The target was subunit B of the NADP-reducing hydrogenase from Bacillota.

Target sequence: MRTLEDLNKLRDKLQAEISIRERKQEITVNVSMGTCGIAAGARETMKTLIEEISSKNIKDIALTQTGCLGACQQEPLVQIQKGGEKVTYINVDQEKARQIVNRHLLEGKVIEQWTKPEE

Starting nanobody, numbered sequentially along the chain: QVQLVETGGGLVQAGGSLRLSCAASGSTSSIAAMGWFRQAPGKEREFVATIVISNGLKYYADSVKGRFTISRDNGKNMVYLQMHSLKPEDTAIYYCAADDSTTSIEEDDFDYWGQGTQVTVSS

Here is the predicted structure of the unmutated complex.
């Protein structure tokens, strides 16, 4: 019987489960970085998000990029997801990006007037 | 004046896991961002993940989100890339990169590069 081997397997499994829980608490911020998004300034939007999140020392944020989301007139899109809830902002320039960080990420308040219309 | 050394590459079967490590040495006090890039044979080097050293803000390529995790140990000037659910298309030379700007997210933003470590994922 290899009891130590069994304990090591349990430890590895528990560490993986902790990592999954930590990611579920993490807020994901996604920026559309396809051809339309980049032409509309998505790189500047992403860099502004990074700068503002870092200067405010906001924790538990992960940034990602996606390709084109098919809505060129609404790009750059910024999607904020925590758990199963997702908010999508449209036409996010650098100033909107700063406000999204300060209002949504810091204060938890959705800026409804900038959200993507349903359907 | 900054030296980056990658370790942890190797051969692994699809679905497997690897952990890459990057040790920074030299004049490291100004480093604000570190990250990982990769280059598959015949392709351009592509972004994988970065982390802001001061606060741990992470940035991922869409292709690795949910499978890879970047992390840091600032006390040891180490950055890690934990890779899970590896696919044959993850096969590449993985490079550690560092820069003194927190907004460094593209290949051209990074001034310091390691020599790379090979990751091969067999089907």
């Amino acid at each position: 019987m290899r009891t130590l081997e069994d304990l090591n397997k349990l430890r590895d499994k528990l560490q993986a489960e902790i990592s999954i829980r930590e990611r579920k608490q993490e807020i994901t911020v996604n920026v559309s970085m396809g051809t339309c998004g980049i032409a509309a300034g998505a790189r500047e939007t992403m860099k502004t998000l990074i700068e503002e999140i870092s200067s405010k020392n906001i924790k538990d944020i992960a940034l990602t990029q996606t390709g084109c989301l098919g809505a060129c007139q609404q790009e750059p899109l910024v999607q904020i997801q925590k758990g199963g809830e997702k908010v999508t902002y449209i036409n996010v320039d650098q100033e909107k990006a700063r406000q999204i960080v300060n209002r949504h990420l810091l204060e938890g308040k959705v800026i409804e007037q900038w959200t993507k219309p349903e359907e | 004046q900054v030296q980056l050394v990658e370790t942890g590459g190797g051969l692994v079967q699809a679905g497997g896991s690897l952990r890459l490590s990057c040790a920074a040495s030299g004049s490291t006090s100004s480093i604000a961002a570190m990250g990982w890039f990769r280059q598959a044979p015949g392709k351009e080097r592509e972004f994988v993940a970065t982390i802001v050293i001061s606060n741990g803000l992470k940035y991922y390529a869409d292709s690795v989100k949910g499978r890879f995790t970047i992390s840091r140990d600032n006390g040891k000037n180490m950055v890690y890339l934990q890779m899970h659910s590896l696919k044959p298309e993850d096969t590449a030379i993985y490079y550690c990169a560092a820069d003194d700007s927190t907004t460094s997210i593209e290949e051209d933003d990074f001034d310091y590069w390691g020599q790379g470590t090979q990751v091969t994922v067999s089907s």

All structures and outcomes were computed, and none was measured in an experiment.

The first variant, Leu57→Thr in the binder's CDR2, was predicted to bind more weakly than the starting design, which remained the baseline. Leucine had rested against a hydrophobic patch formed by the target's Ile50, Ile53, Ile61 and Leu63. With threonine, no reliable complex emerged, perhaps because a shorter, partly polar side chain covered that patch poorly.

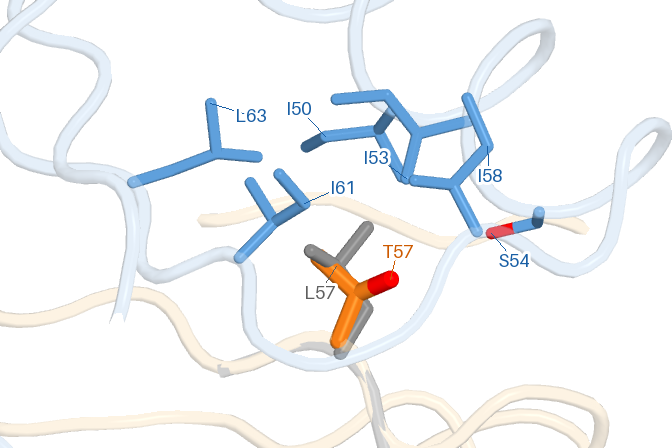
Leu57→Thr overlaid on the earlier pose, with the old side chain gray, the new one orange and target residues, including Ile50 and Leu63, blue. In every panel, a dashed line is a polar contact in that particular model; the text counts only contacts that most of the models share.

Leu57→Ser also came out behind in the prediction, and the binder's placement was uncertain. Serine offered even less nonpolar surface to the isoleucines and leucine of the target patch, which probably explained the loss.

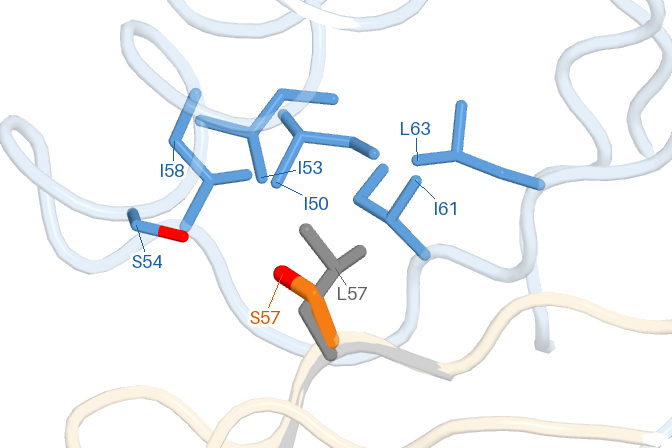
Leu57→Ser superimposed on the earlier pose, beside target Ile50, Ile53, Ile61 and Leu63.

Glu106→Asp in CDR3 was predicted to improve binding and became the baseline. Glutamate had formed a salt bridge with the target's helical Arg43; aspartate, one methylene shorter, kept the bridge and also packed against the arginine. In the binder's framework, Phe47 gained a contact with target Gln65, and Asp62 a backbone hydrogen bond to it. The shorter acid may have let the surfaces settle closer together.

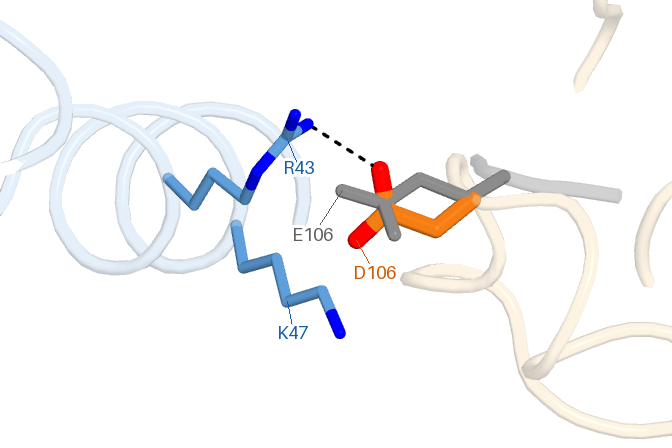
Glu106→Asp with target Arg43 and Lys47.

With Asn55→Asp in CDR2, predicted affinity was lower. Aspartate preserved asparagine's hydrogen bond to target Ser54 and added packing there, but the binder's Phe47 and Asp106 lost their packing against target Gln65 and Arg43, respectively. Those distant losses, or the cost of the new charge, may have outweighed the local gain.

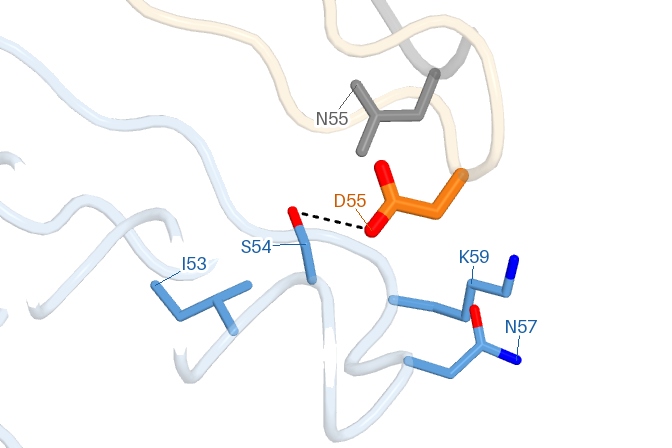
Asn55→Asp with target Ile53, Ser54, Asn57 and Lys59.

Asp109→Ile in CDR3 was predicted to impair binding severely. The aspartate had made a salt bridge with target Lys47, which a hydrocarbon side chain could not supply. The variant had no dependable binding pose, suggesting that this charge pair helped anchor the loop.

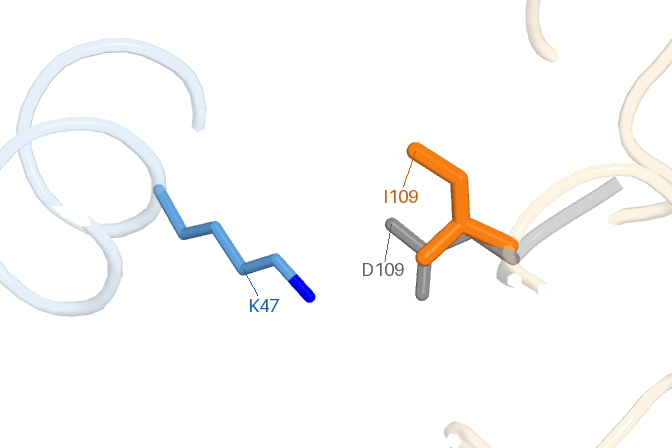
Asp109→Ile laid onto the earlier pose, next to target Lys47.

Ile105→Phe, also in CDR3, came out far behind in the prediction. Isoleucine had lain against Met46 and Lys47 on the target helix. Phenylalanine was hydrophobic too, yet left the binding geometry uncertain, possibly because its broad, rigid ring did not fit the space.

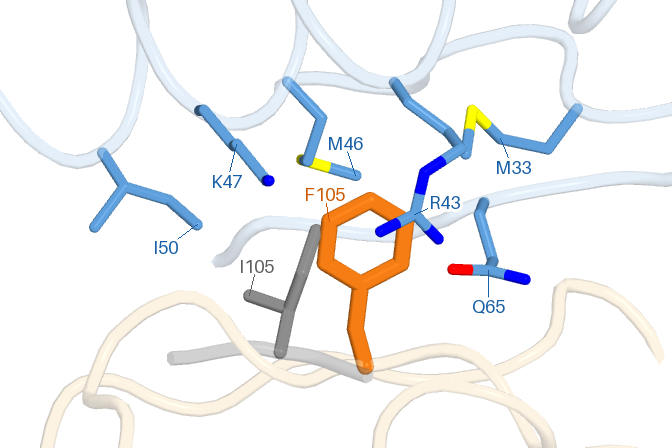
Ile105→Phe with target Arg43, Met46, Lys47 and Ile50.

Lys58→Pro in CDR2 made predicted binding much stronger and was carried forward alongside Asp106. Lysine's contribution had been a backbone hydrogen bond with Leu63 on a target strand. Proline retained that bond and added packing against target Ala62. Because its ring restricts backbone rotation, it may also have held this segment in a shape suited to pairing with the strand.

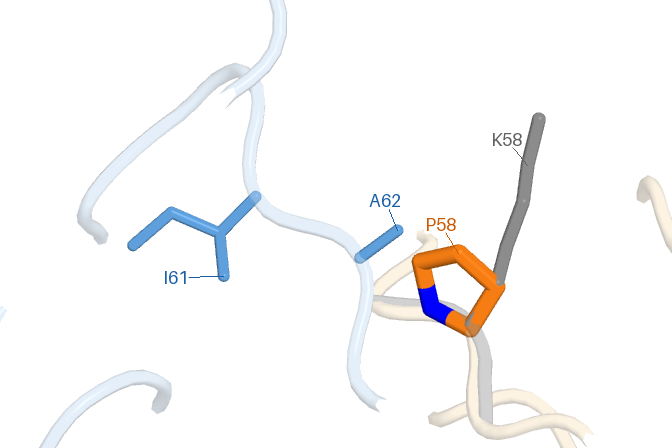
Lys58→Pro with target Ile61 and Ala62.

Against this new baseline, Val52→Thr in CDR2 gave much lower predicted affinity. Valine had only grazed target Ile50 and Ser54, yet the threonine variant could not be placed reliably. Such light contacts did not explain so large an effect from exchanging a methyl for a hydroxyl.

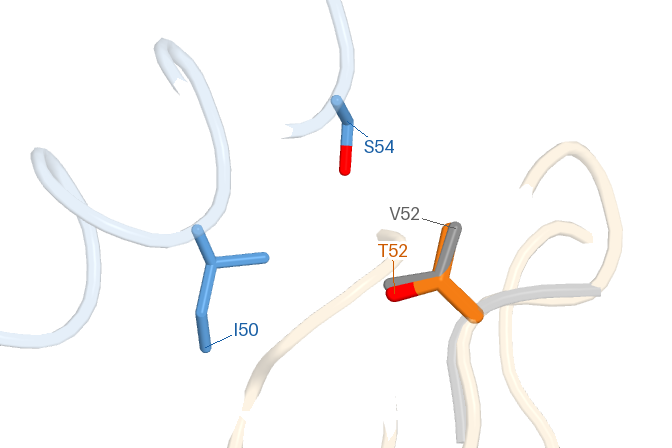
Val52→Thr overlaid on the earlier pose, near target Ile50 and Ser54.

Asn55→Asp, repeated with Pro58 present, was predicted to bind far more weakly. Asparagine had still been hydrogen-bonded to target Ser54, but this time aspartate yielded no trustworthy pose. The neutral amide was thus favored in both backgrounds, although the contacts did not reveal why the penalty grew.

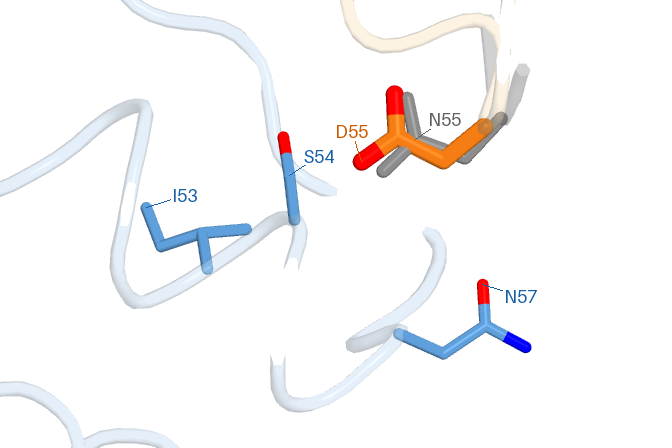
Asn55→Asp superimposed on the earlier pose, with target Ile53, Ser54 and Asn57.

Leu57→Gly was predicted to impair binding greatly, leaving the complex poorly defined. The replacement removed the whole side chain that had covered target Ile50, Ile53, Ile61 and Leu63. Glycine's flexibility may have added to the loss by loosening CDR2.

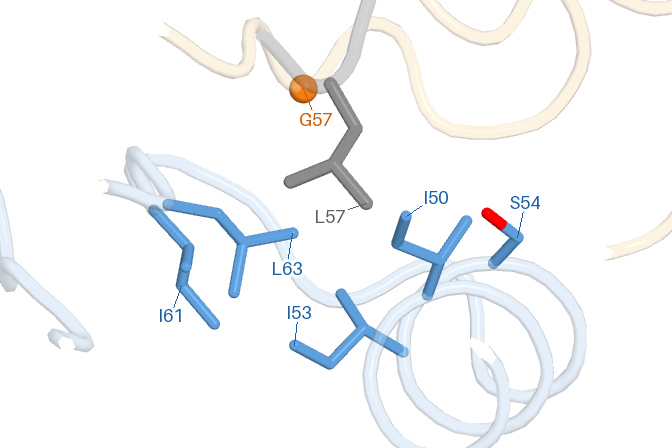
Leu57→Gly laid onto the earlier pose, facing target Ile50, Ile53, Ile61 and Leu63.

Predicted binding was also much weaker with Leu57→Tyr. No convincing arrangement replaced leucine's fit against the hydrophobic patch. Since both smaller residues and this larger aromatic had fallen behind, the site appeared to select for size and shape as well as nonpolar surface.

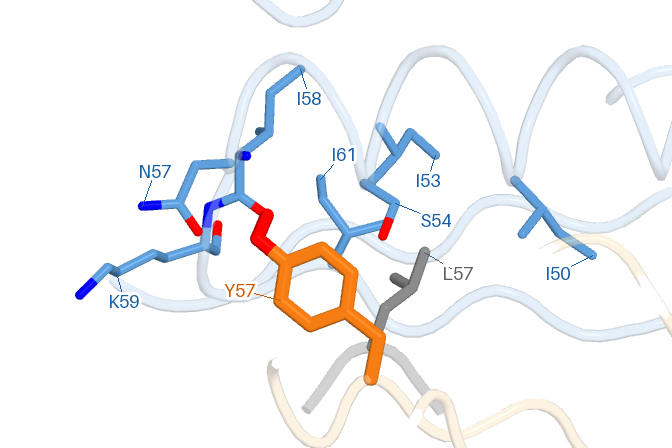
Leu57→Tyr with target Ile50, Ile53, Ser54 and Ile61.

Asp106→Arg came out far behind the baseline in the prediction. Packing against target Arg43 persisted, but the salt bridge gave way to positive charges lying close together. The binder's Thr103 gained a contact with target Ile50, which apparently could not offset the repulsion and the lost attraction.

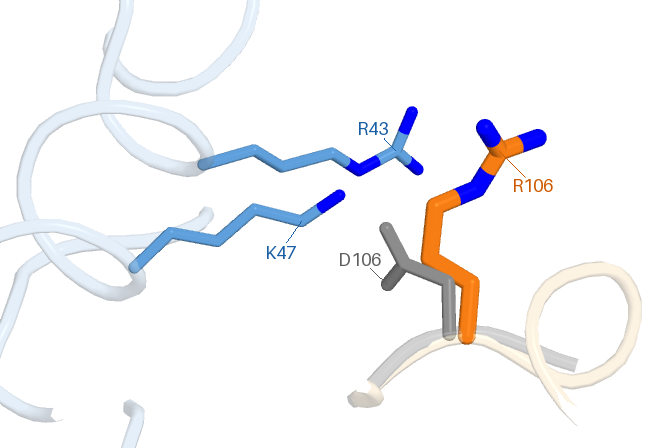
Asp106→Arg with target Arg43 and Lys47.

For Thr103→Glu in CDR3, predicted affinity was much lower. Threonine had sat against target Lys47 and Glu51, whereas the variant had no well-supported pose. Glutamate could in principle pair with the lysine, but its length and the nearby negative charge of Glu51 may have worked against it.

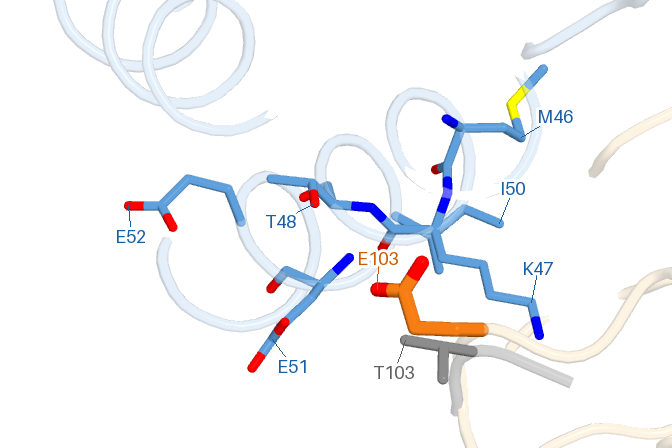
Thr103→Glu overlaid on the earlier pose, near target Lys47, Ile50 and Glu51.

The CDR2 variant Tyr59→Gln was predicted to bind much more weakly. Tyrosine had reached from Met46 on the target helix to Leu63, Thr64 and Gln65 on the strand. Glutamine left the binder's position unresolved, plausibly because a flexible polar amide was a poor partner for methionine and leucine.

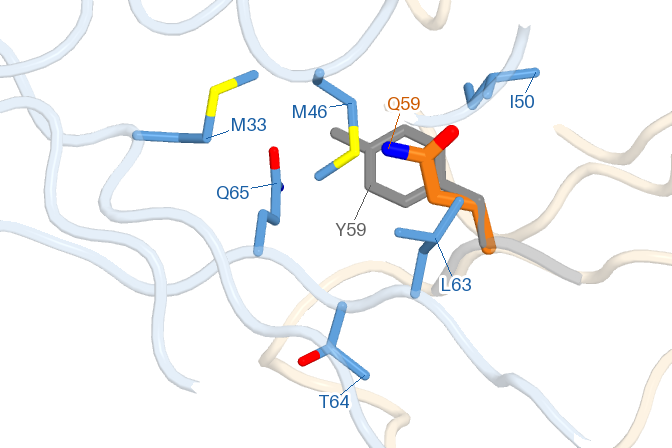
Tyr59→Gln superimposed on the earlier pose, with target Met46, Leu63, Thr64 and Gln65.

Ile105→Asp was predicted to impair binding sharply and gave no reliable complex. Isoleucine's packing against target Met46 and Lys47 apparently could not be traded for a negative charge, even beside a lysine. Together with the phenylalanine result, this suggested a need for a medium-sized aliphatic side chain.

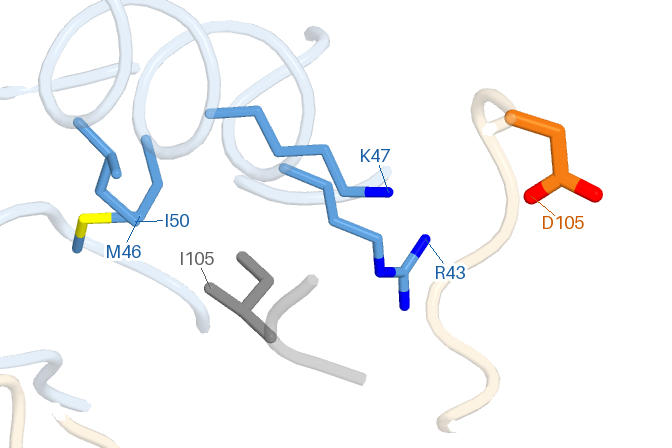
Ile105→Asp laid onto the earlier pose, beside target Arg43, Met46, Lys47 and Ile50.

The Tyr59→Val variant was predicted to bind more tightly and became the baseline. Valine kept tyrosine's contacts with target Met46 and Leu63, gave up Thr64 and Gln65, and picked up Ile50. The binder's Thr103 also reached target Ile50, while its Tyr60 lost packing against target Thr64. Given the glutamine result, a compact fit among hydrophobic residues seemed to matter more here than reach toward the polar ones.

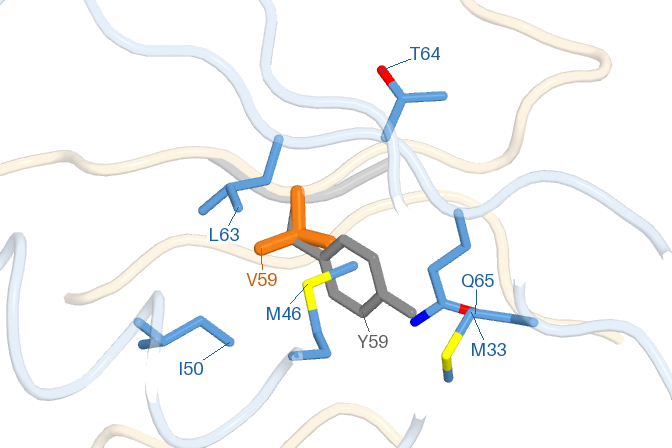
Tyr59→Val with target Met46, Ile50, Leu63, Thr64 and Gln65.

Pro58→Arg lowered predicted affinity. The backbone hydrogen bond with target Leu63 survived, but the packing against target Ala62 disappeared. Arginine thus resembled the original lysine, supporting the inference that proline's advantage lay in its ring's contact, its rigidity or both.

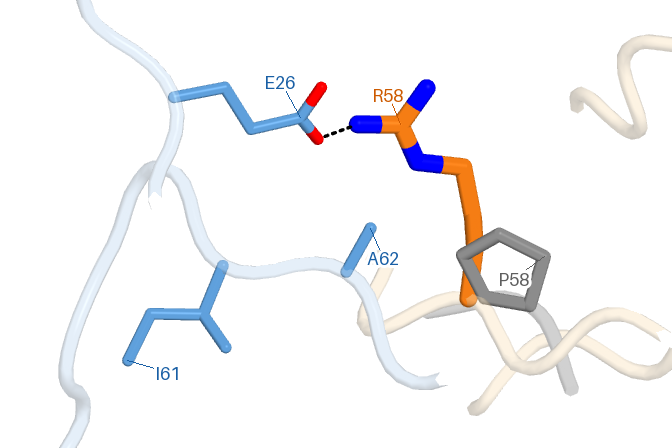
Pro58→Arg with target Glu26, Ile61 and Ala62.

Leu57→Asn came out far behind in the prediction, without a credible pose. Asparagine roughly matched leucine in branching, but offered a polar amide where leucine had met target Ile50, Ile53, Ile61 and Leu63. A similar outline without the hydrophobic character was apparently not enough.

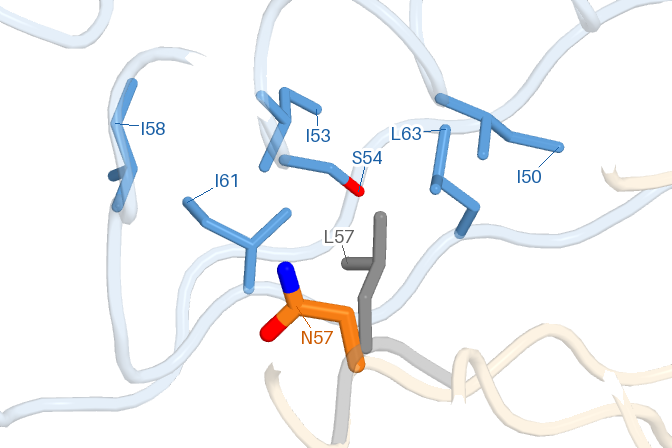
Leu57→Asn overlaid on the earlier pose, with target Ile50, Ile53, Ile61 and Leu63.

The best design combined Lys58→Pro, Tyr59→Val and Glu106→Asp. Its predicted binding was much stronger than that of the starting nanobody, and its interface was modelled with confidence.

Final sequence: QVQLVETGGGLVQAGGSLRLSCAASGSTSSIAAMGWFRQAPGKEREFVATIVISNGLPVYADSVKGRFTISRDNGKNMVYLQMHSLKPEDTAIYYCAADDSTTSIDEDDFDYWGQGTQVTVSS

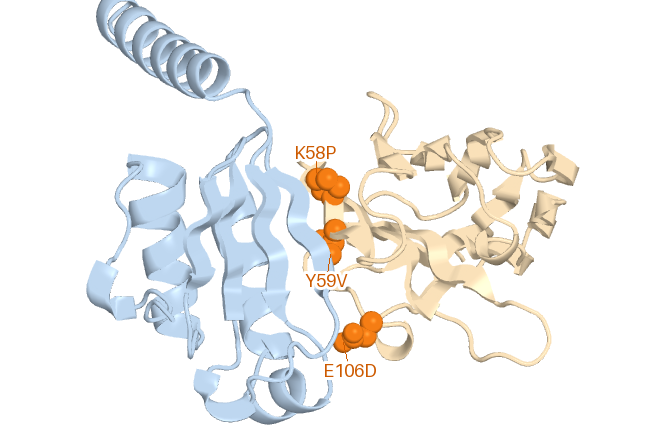
The whole final complex, with the target pale blue, the binder pale orange and the side chains that differ from the start as orange spheres.

Overall, the predictions favored a binder that paired its backbone with the target strand and laid aliphatic side chains across the adjoining hydrophobic surface. The binder's Pro58, Tyr60 and Asp62 supplied the backbone hydrogen bonds to target Leu63 and Gln65, with proline preferred to long basic residues at position 58. Leucine was the best residue tried at binder position 57, facing target Ile50, Ile53, Ile61 and Leu63, and valine the best at 59, facing target Met46, Ile50 and Leu63. The binder's framework residues Phe47, Asp62 and Lys65 added packing along the strand, though none was varied.

Along the target helix, the predictions favored aspartates at binder positions 106 and 109, opposite Arg43 and Lys47, with the binder's Ile105 and Thr103 providing uncharged packing nearby. In CDR2, they favored keeping Val52 and the neutral Asn55 beside target Ser54. The binder replacements to avoid, by these predictions, were glycine or polar residues at 57, aromatic rings at 57 or 105, glutamine at 59, threonine at 52, new acids at 55, 103 or 105, and loss of the negative charge at 106 or 109.